The starting design was a 119-residue nanobody directed at an XRE family transcriptional regulator from Eubacteriales. Every structure described here was modeled, and every binding outcome is a prediction from those models rather than a measurement.

Target sequence: MRQYIRYYPRLRDMREDHDLTQTQIAEVLGTVQTQYSKYEQGIQEIPFHHVITLAKLYNISLDYLAGLIDEERPLYRDAHKKR

Starting nanobody: QVQLQESGGGLVQAGGSLRLSCAASGSSRTPHMMGWYRQAPGKLRELVAAIDSDGYPNYADSVKGRFTISRDNAKNTVYLQMNSLKAEDTAVYYCNAIFLSRGRIDKYWGQGTQVTVSS

Predicted complex (target, then binder):
């Protein structure tokens, strides 16, 4: 019987919404595509400092990425104007 | 235009050391990520080490404990200290730099520097 896989589905959602490949994200994180794929699949838990980098890249709150809120909230102050 | 210039490659005996340097010019911005890749003849280019602007490094398993990556953000320069060199480290070493803005990734490569390790 399989154990629970711990993953954050919004990582994939945000990447696809920005038309970015896993290879491009892996390069941003200083790793390789196969390692980043494991993060997205929940096979390995993504280190928190990578989550911070992705929040900056996507301009999105950590609360949204982690699934704590359902509203997309920008990380940077000026980005919440006009939606 | 951002340009990357590698230096420090050369011929070295097995067990020896080299220090590679790569300076990014043409931008006042600090690169988010700088790194070193290498390509040996007949092989694919592979990640050797990368370091983000906060100084957090990542290494390929084959070089852990032997290579150390560091950077100087004031100079937009990344260094690779290569110790205990082996013949399998022989390759062209390429520097890269990645700049981030909102939803945008700008990646640059150097022209490469040859490292040759003789037995």

Residues are numbered sequentially along each chain, not by an antibody scheme. The nanobody sat over the end of a target helix, E27 to L29, and the following loop, G30 to V32. Binder H32 in CDR1 and I98, L100 and I105 in CDR3 gathered around target V28, while binder M33, L47, A50 and N58 lined the loop. Elsewhere in CDR3, K107 formed a salt bridge with target E27, G103 made a backbone hydrogen bond with target L57, and R102 rested against target Y76.

Each step made one replacement in the parent sequence, meaning the best design up to that point, and was judged against it.

## Step 1: Y56F

Binder Y56, in CDR2, lay against target H49, and Y56F removed its hydroxyl group. Carrying Y56F, the modeled complex appeared about as stable as that of the parent sequence, which was retained. F56 had no lasting contact with the target, suggesting that the contact with H49 contributed little.

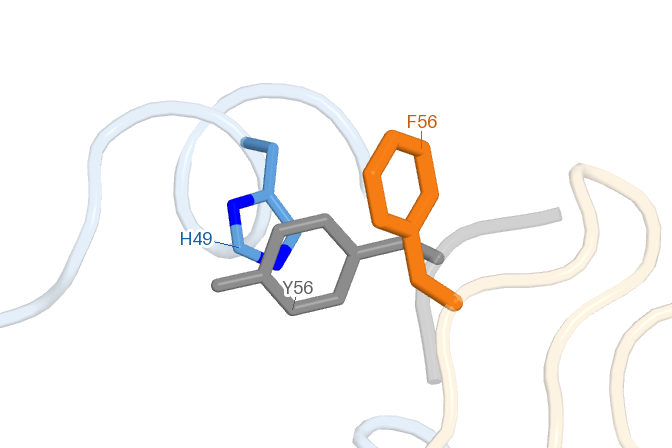
Y56F beside target H49, with the old side chain in gray, the new one in orange and target residues in blue. These views use one predicted model apiece and draw its polar contacts as dashes; the text goes by what most predictions agree on, which may be fewer bonds.

## Step 2: I98T

Binder I98, in CDR3, pressed against target E27 and V28, and I98T put a smaller, polar side chain there. The variant was predicted to bind less avidly than the parent sequence and was set aside. It could not be placed reliably on the target, so its contacts are unknown. Threonine keeps isoleucine's branching but offers less nonpolar surface, which may have been the cost.

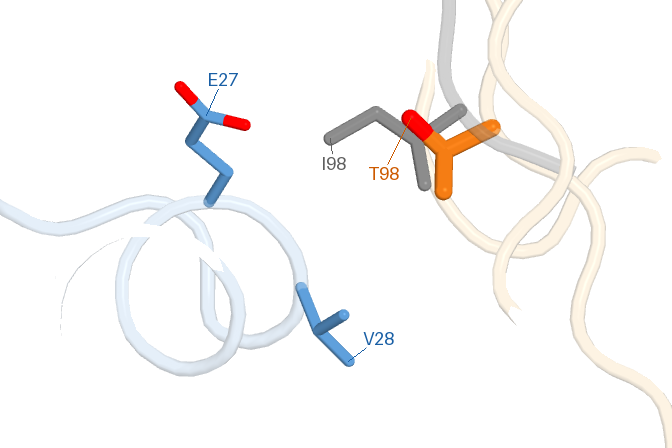
I98T with target E27 and V28.

## Step 3: L100I

Binder L100, in CDR3, touched target V28. L100I moved the branch of the side chain closer to the backbone without changing its size. The model suggested that this left affinity higher than before, and the variant became the parent sequence. I100 reached target L57 as well as V28, and binder I105 gained a contact with target Q24. The new shape probably fitted better against the hydrophobic patch formed by V28 and L57.

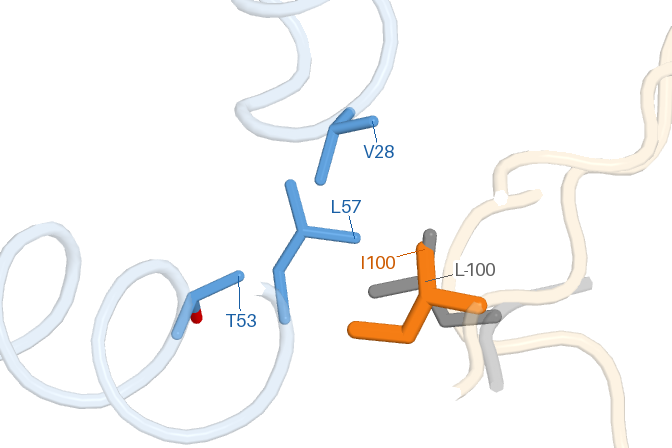
L100I with target V28, T53 and L57.

## Step 4: I98F

I98F introduced an aromatic ring where binder I98 met target E27 and V28. It was predicted to be a strongly affinity-reducing change and was dropped. F98 still touched both residues, but binder H32 lost its hydrogen bond and packing with target V28, and binder I105 lost target Q24. The ring was probably too bulky to fit without displacing its neighbors.

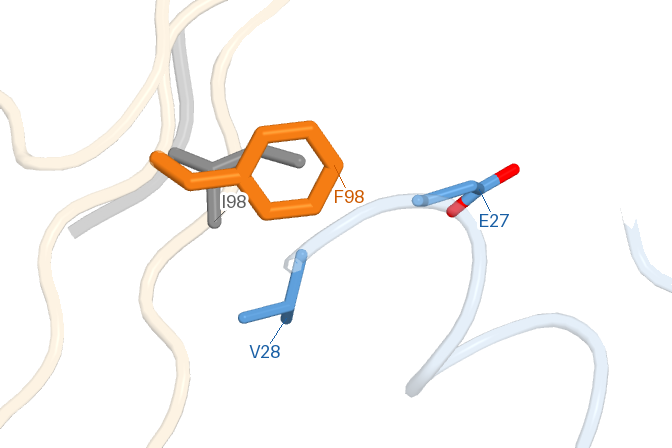
I98F with target E27 and V28.

## Step 5: H32S

Binder H32, in CDR1, hydrogen-bonded to the backbone of target V28 and lay against V28 and T53. The predicted effect of H32S was that binding became neither stronger nor weaker, so histidine stayed. The short serine made no persistent contact. The histidine's interactions may have brought little net gain, as often happens when a polar group must shed water to form a hydrogen bond.

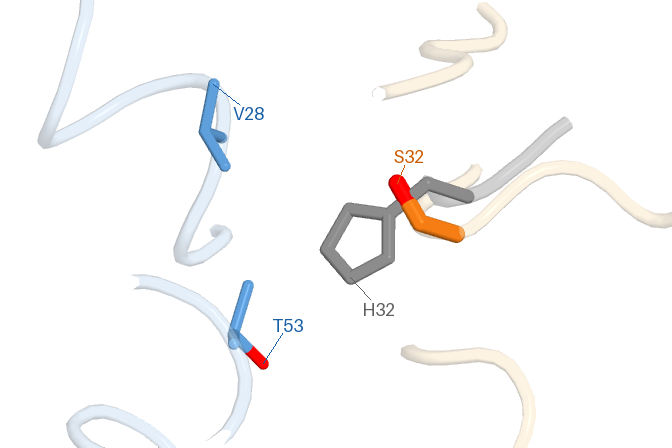
H32S with target V28 and T53.

## Step 6: I98T

I98T again replaced the isoleucine facing target E27 and V28, this time in a binder containing I100. The variant was predicted to bind far worse than the parent sequence and was discarded. T98 held no steady contact with the target. Together with the phenylalanine result, this suggested that the site needed a nonpolar side chain of about isoleucine's size.

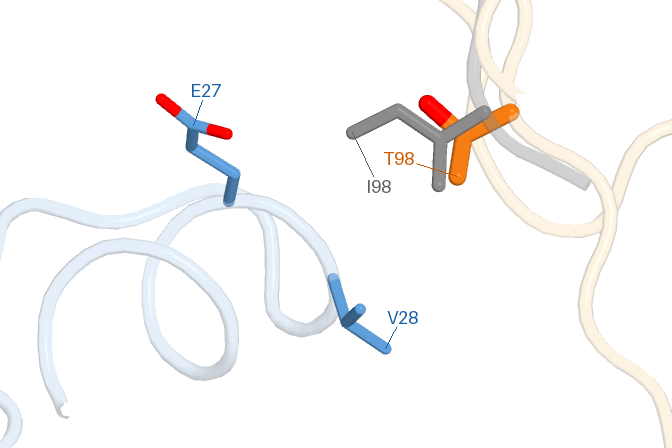
I98T shown against target E27 and V28.

## Step 7: I100D

Binder I100 spanned target V28 and L57, and I100D exchanged it for a short acidic residue. Carrying I100D, the modeled complex appeared far less stable than that of the parent sequence, so I100 remained. No dependable binding arrangement emerged. A likely explanation is that a carboxylate is costly to bury against nonpolar side chains that offer it no partner.

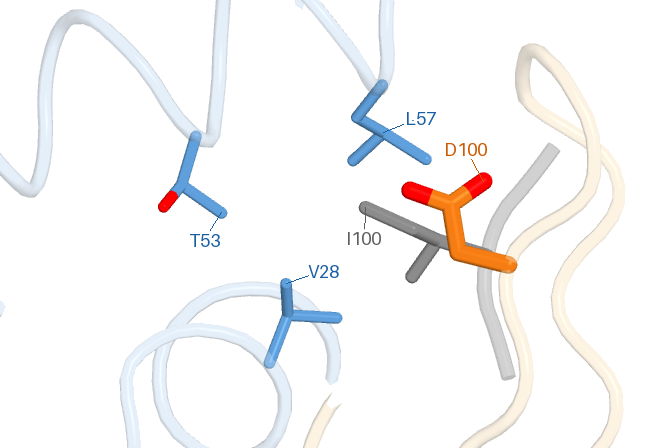
I100D, with the variant laid onto the earlier design's pose, near target V28, T53 and L57.

## Step 8: R102S

Binder R102, in CDR3, leaned on the target loop residues N59 and Y76. R102S removed its charge and most of its length. The variant was predicted to bind about as well as the parent sequence and was not adopted. S102 only grazed target K56, L57 and N59, implying that the long arginine side chain had added little overall.

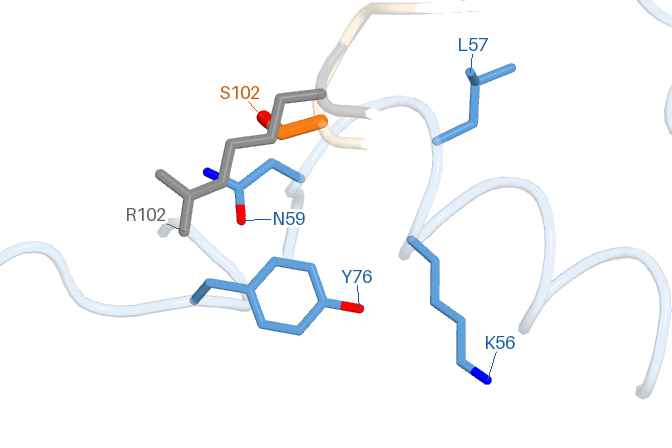
R102S with target K56, L57, N59 and Y76.

## Step 9: R102Q

R102Q put a neutral amide in place of the same arginine beside target N59 and Y76. The model suggested that affinity stayed about where it was, and the parent sequence stood. Q102 made only glancing contact with target K56, L57, N59 and Y76. As with serine, a positive charge seemed unnecessary here.

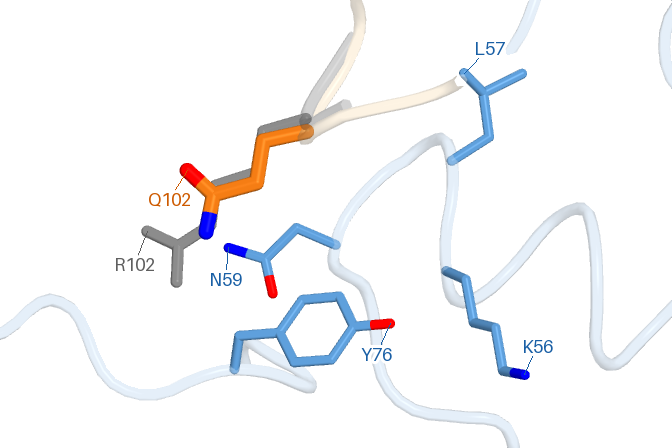
R102Q with target K56, L57, N59 and Y76.

## Step 10: R104K

Binder R104, in CDR3, just brushed target L57, and R104K swapped one basic residue for another. This was predicted to be an affinity-neutral change and was not carried forward. K104 brushed L57 just as lightly, so the target probably met much the same surface.

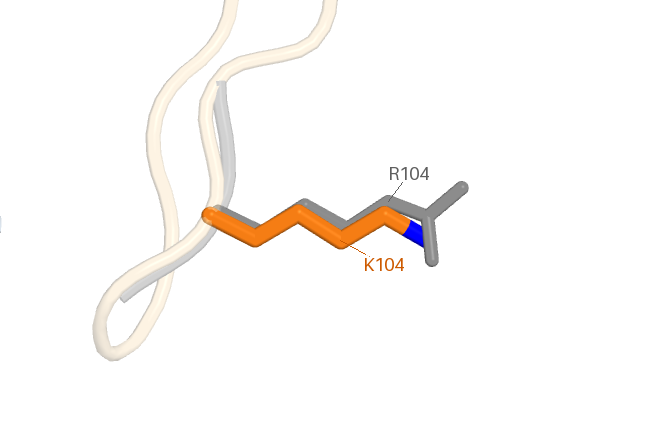
R104K, with no target residue close enough to be drawn.

## Step 11: K107D

Binder K107, in CDR3, lay along target E27 and formed a salt bridge with it. K107D reversed the charge. The predicted effect was weaker binding, and lysine was kept. D107 placed its negative charge near that of E27, so an attraction had probably become a repulsion.

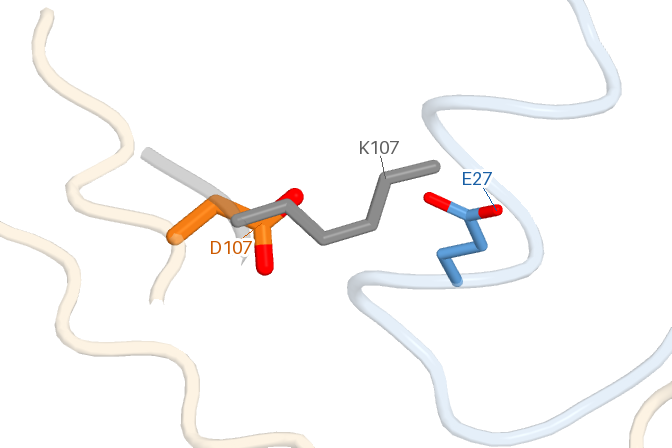
K107D with target E27.

## Step 12: A50M

Binder A50, in CDR2, sat against target G30, and A50M lengthened its side chain considerably. The variant was predicted to bind the target worse and was left behind. M50 scarcely reached target E27, while binder M33 lost target G30 and the framework residue L47 lost target T31 and V32. Binder R102 gained a backbone hydrogen bond with target L57, evidently too little to compensate. Glycine allows a very close approach, and methionine probably pushed this face of the nanobody off the loop.

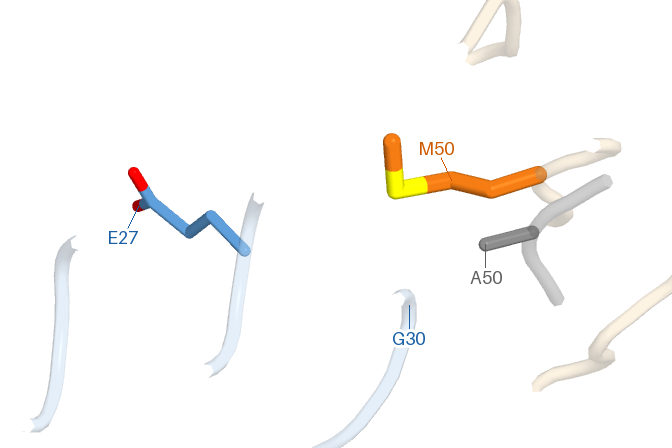
A50M with target E27 and G30.

## Step 13: Y56F

Y56F was tried again, now alongside binder I100, with the tyrosine still resting on target H49. Carrying this replacement, the modeled complex appeared about as stable as that of the parent sequence, and tyrosine stayed. F56 again lacked a sustained contact, supporting the view that this position was peripheral.

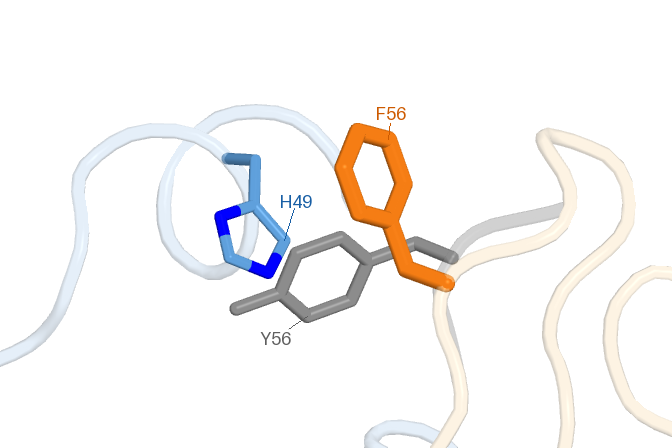
Y56F with target H49.

## Step 14: K107N

K107N replaced the binder lysine paired with target E27 by a neutral amide. The variant was expected to bind about as well as the parent sequence, which remained unchanged. N107 formed a hydrogen bond with E27, apparently an adequate substitute for the salt bridge. Since asparagine and aspartate are similar in size, the earlier penalty probably came from aspartate's charge.

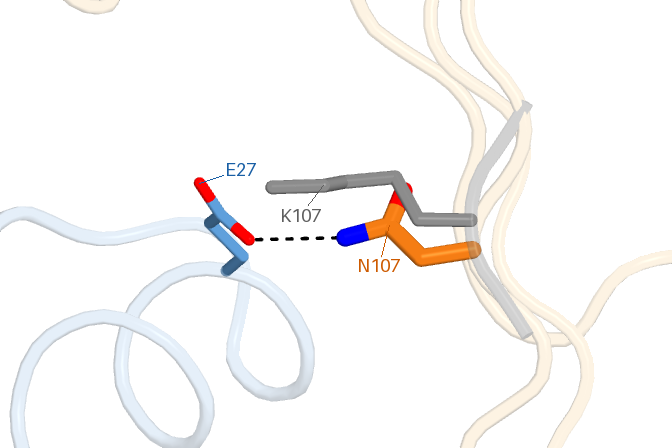
K107N with target E27.

## Step 15: R102P

R102P placed a proline where binder R102 met target N59 and Y76. The model suggested that this left affinity higher than before, and the variant, with I100 and P102, became the parent sequence. P102 touched the same residues, so the contacts alone did not explain the gain. Proline restricts the backbone and may have held CDR3 in a shape suited to binding, which serine and glutamine would not have done.

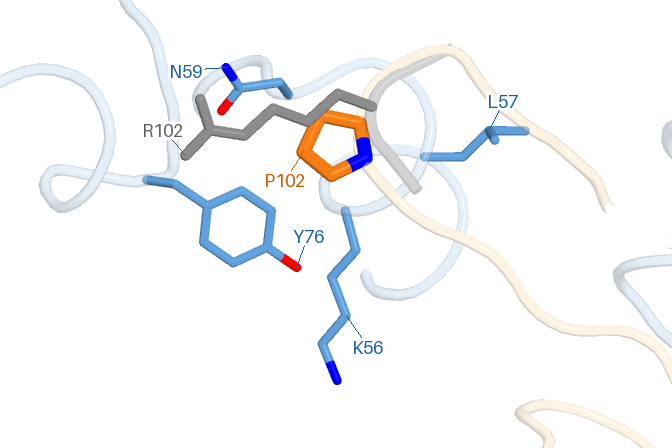
R102P with target K56, L57, N59 and Y76.

## Step 16: D54G

Binder D54, in CDR2, had no regular contact with the target, and D54G removed its side chain. Predicted binding became neither stronger nor weaker, and the replacement was not kept. G54 also stayed out of steady contact, which probably explains why the lost charge mattered little.

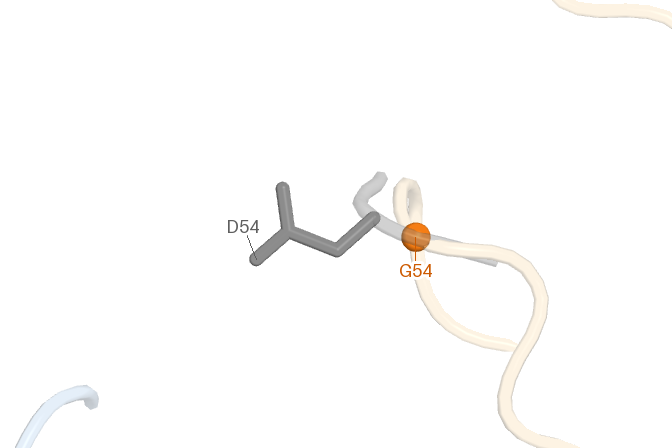
D54G, with no target residue near enough to be shown.

## Step 17: P102V

Binder P102 nestled against target N59 and Y76, and P102V substituted a nonpolar residue of similar size. The variant was predicted to bind the target worse, so proline stayed. V102 kept both partners, leaving no explanation in the contacts. The result fitted the idea that proline's constraint on the backbone mattered more than its nonpolar surface.

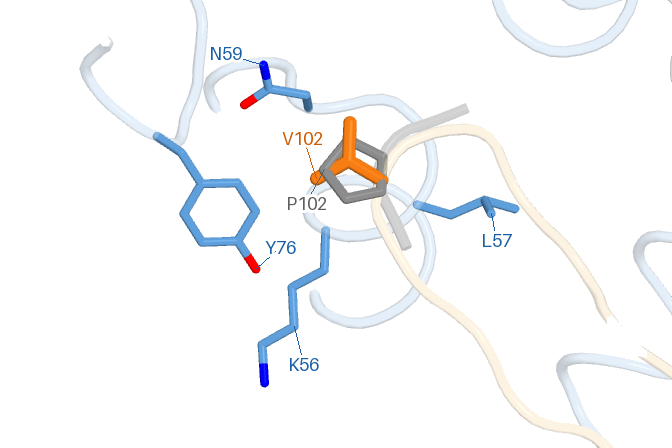
P102V with target K56, L57, N59 and Y76.

## Step 18: P102D

P102D put an acidic residue in place of the same proline beside target N59 and Y76. It was predicted to be an affinity-reducing change and was not retained. D102 made a backbone hydrogen bond with target L57 but no longer rested on N59 or Y76. That bond presumably could not make up for losing proline's rigidity and fit.

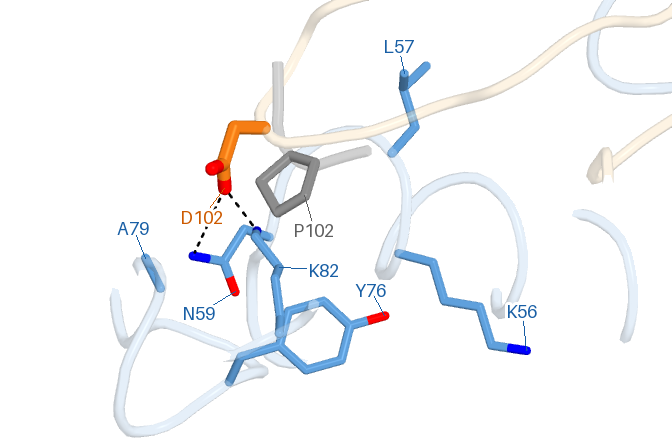
P102D with target K56, L57, N59, Y76, A79 and K82.

## The resulting design

The best design carried L100I and R102P. It was predicted to bind far better than the starting nanobody, and its interface was modeled with moderate confidence.

Final nanobody: QVQLQESGGGLVQAGGSLRLSCAASGSSRTPHMMGWYRQAPGKLRELVAAIDSDGYPNYADSVKGRFTISRDNAKNTVYLQMNSLKAEDTAVYYCNAIFISPGRIDKYWGQGTQVTVSS

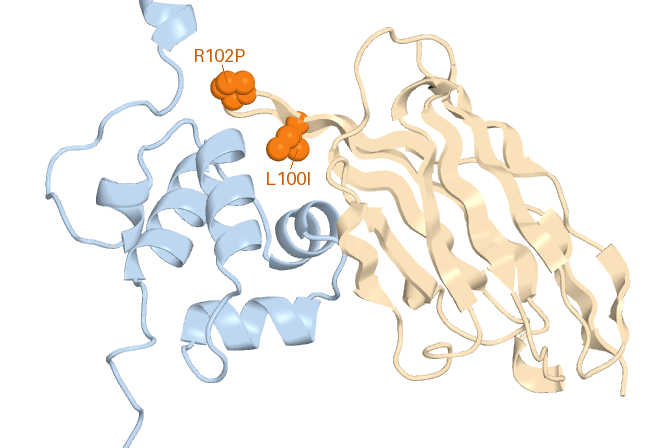
The whole final complex, with the target in pale blue, the binder in pale orange and the side chains changed by L100I and R102P as orange spheres.

The predictions favored a binder that covered target V28 and L57 with well-fitted aliphatic side chains from CDR3. Isoleucine was the best residue tried at binder positions 98 and 100, and I105 shared the patch, though it was never varied. At binder position 102 they favored proline, probably for its rigidity. Binder position 50 did better with a small alanine against target G30, and position 107 accepted either lysine or asparagine as a partner for target E27. The replacements tried at binder positions 32, 54, 56 and 104 made little difference.

The predictions argued against a small polar or bulky aromatic residue at binder position 98, a negative charge at 100 or 107, a long side chain at 50, and giving up the proline at 102.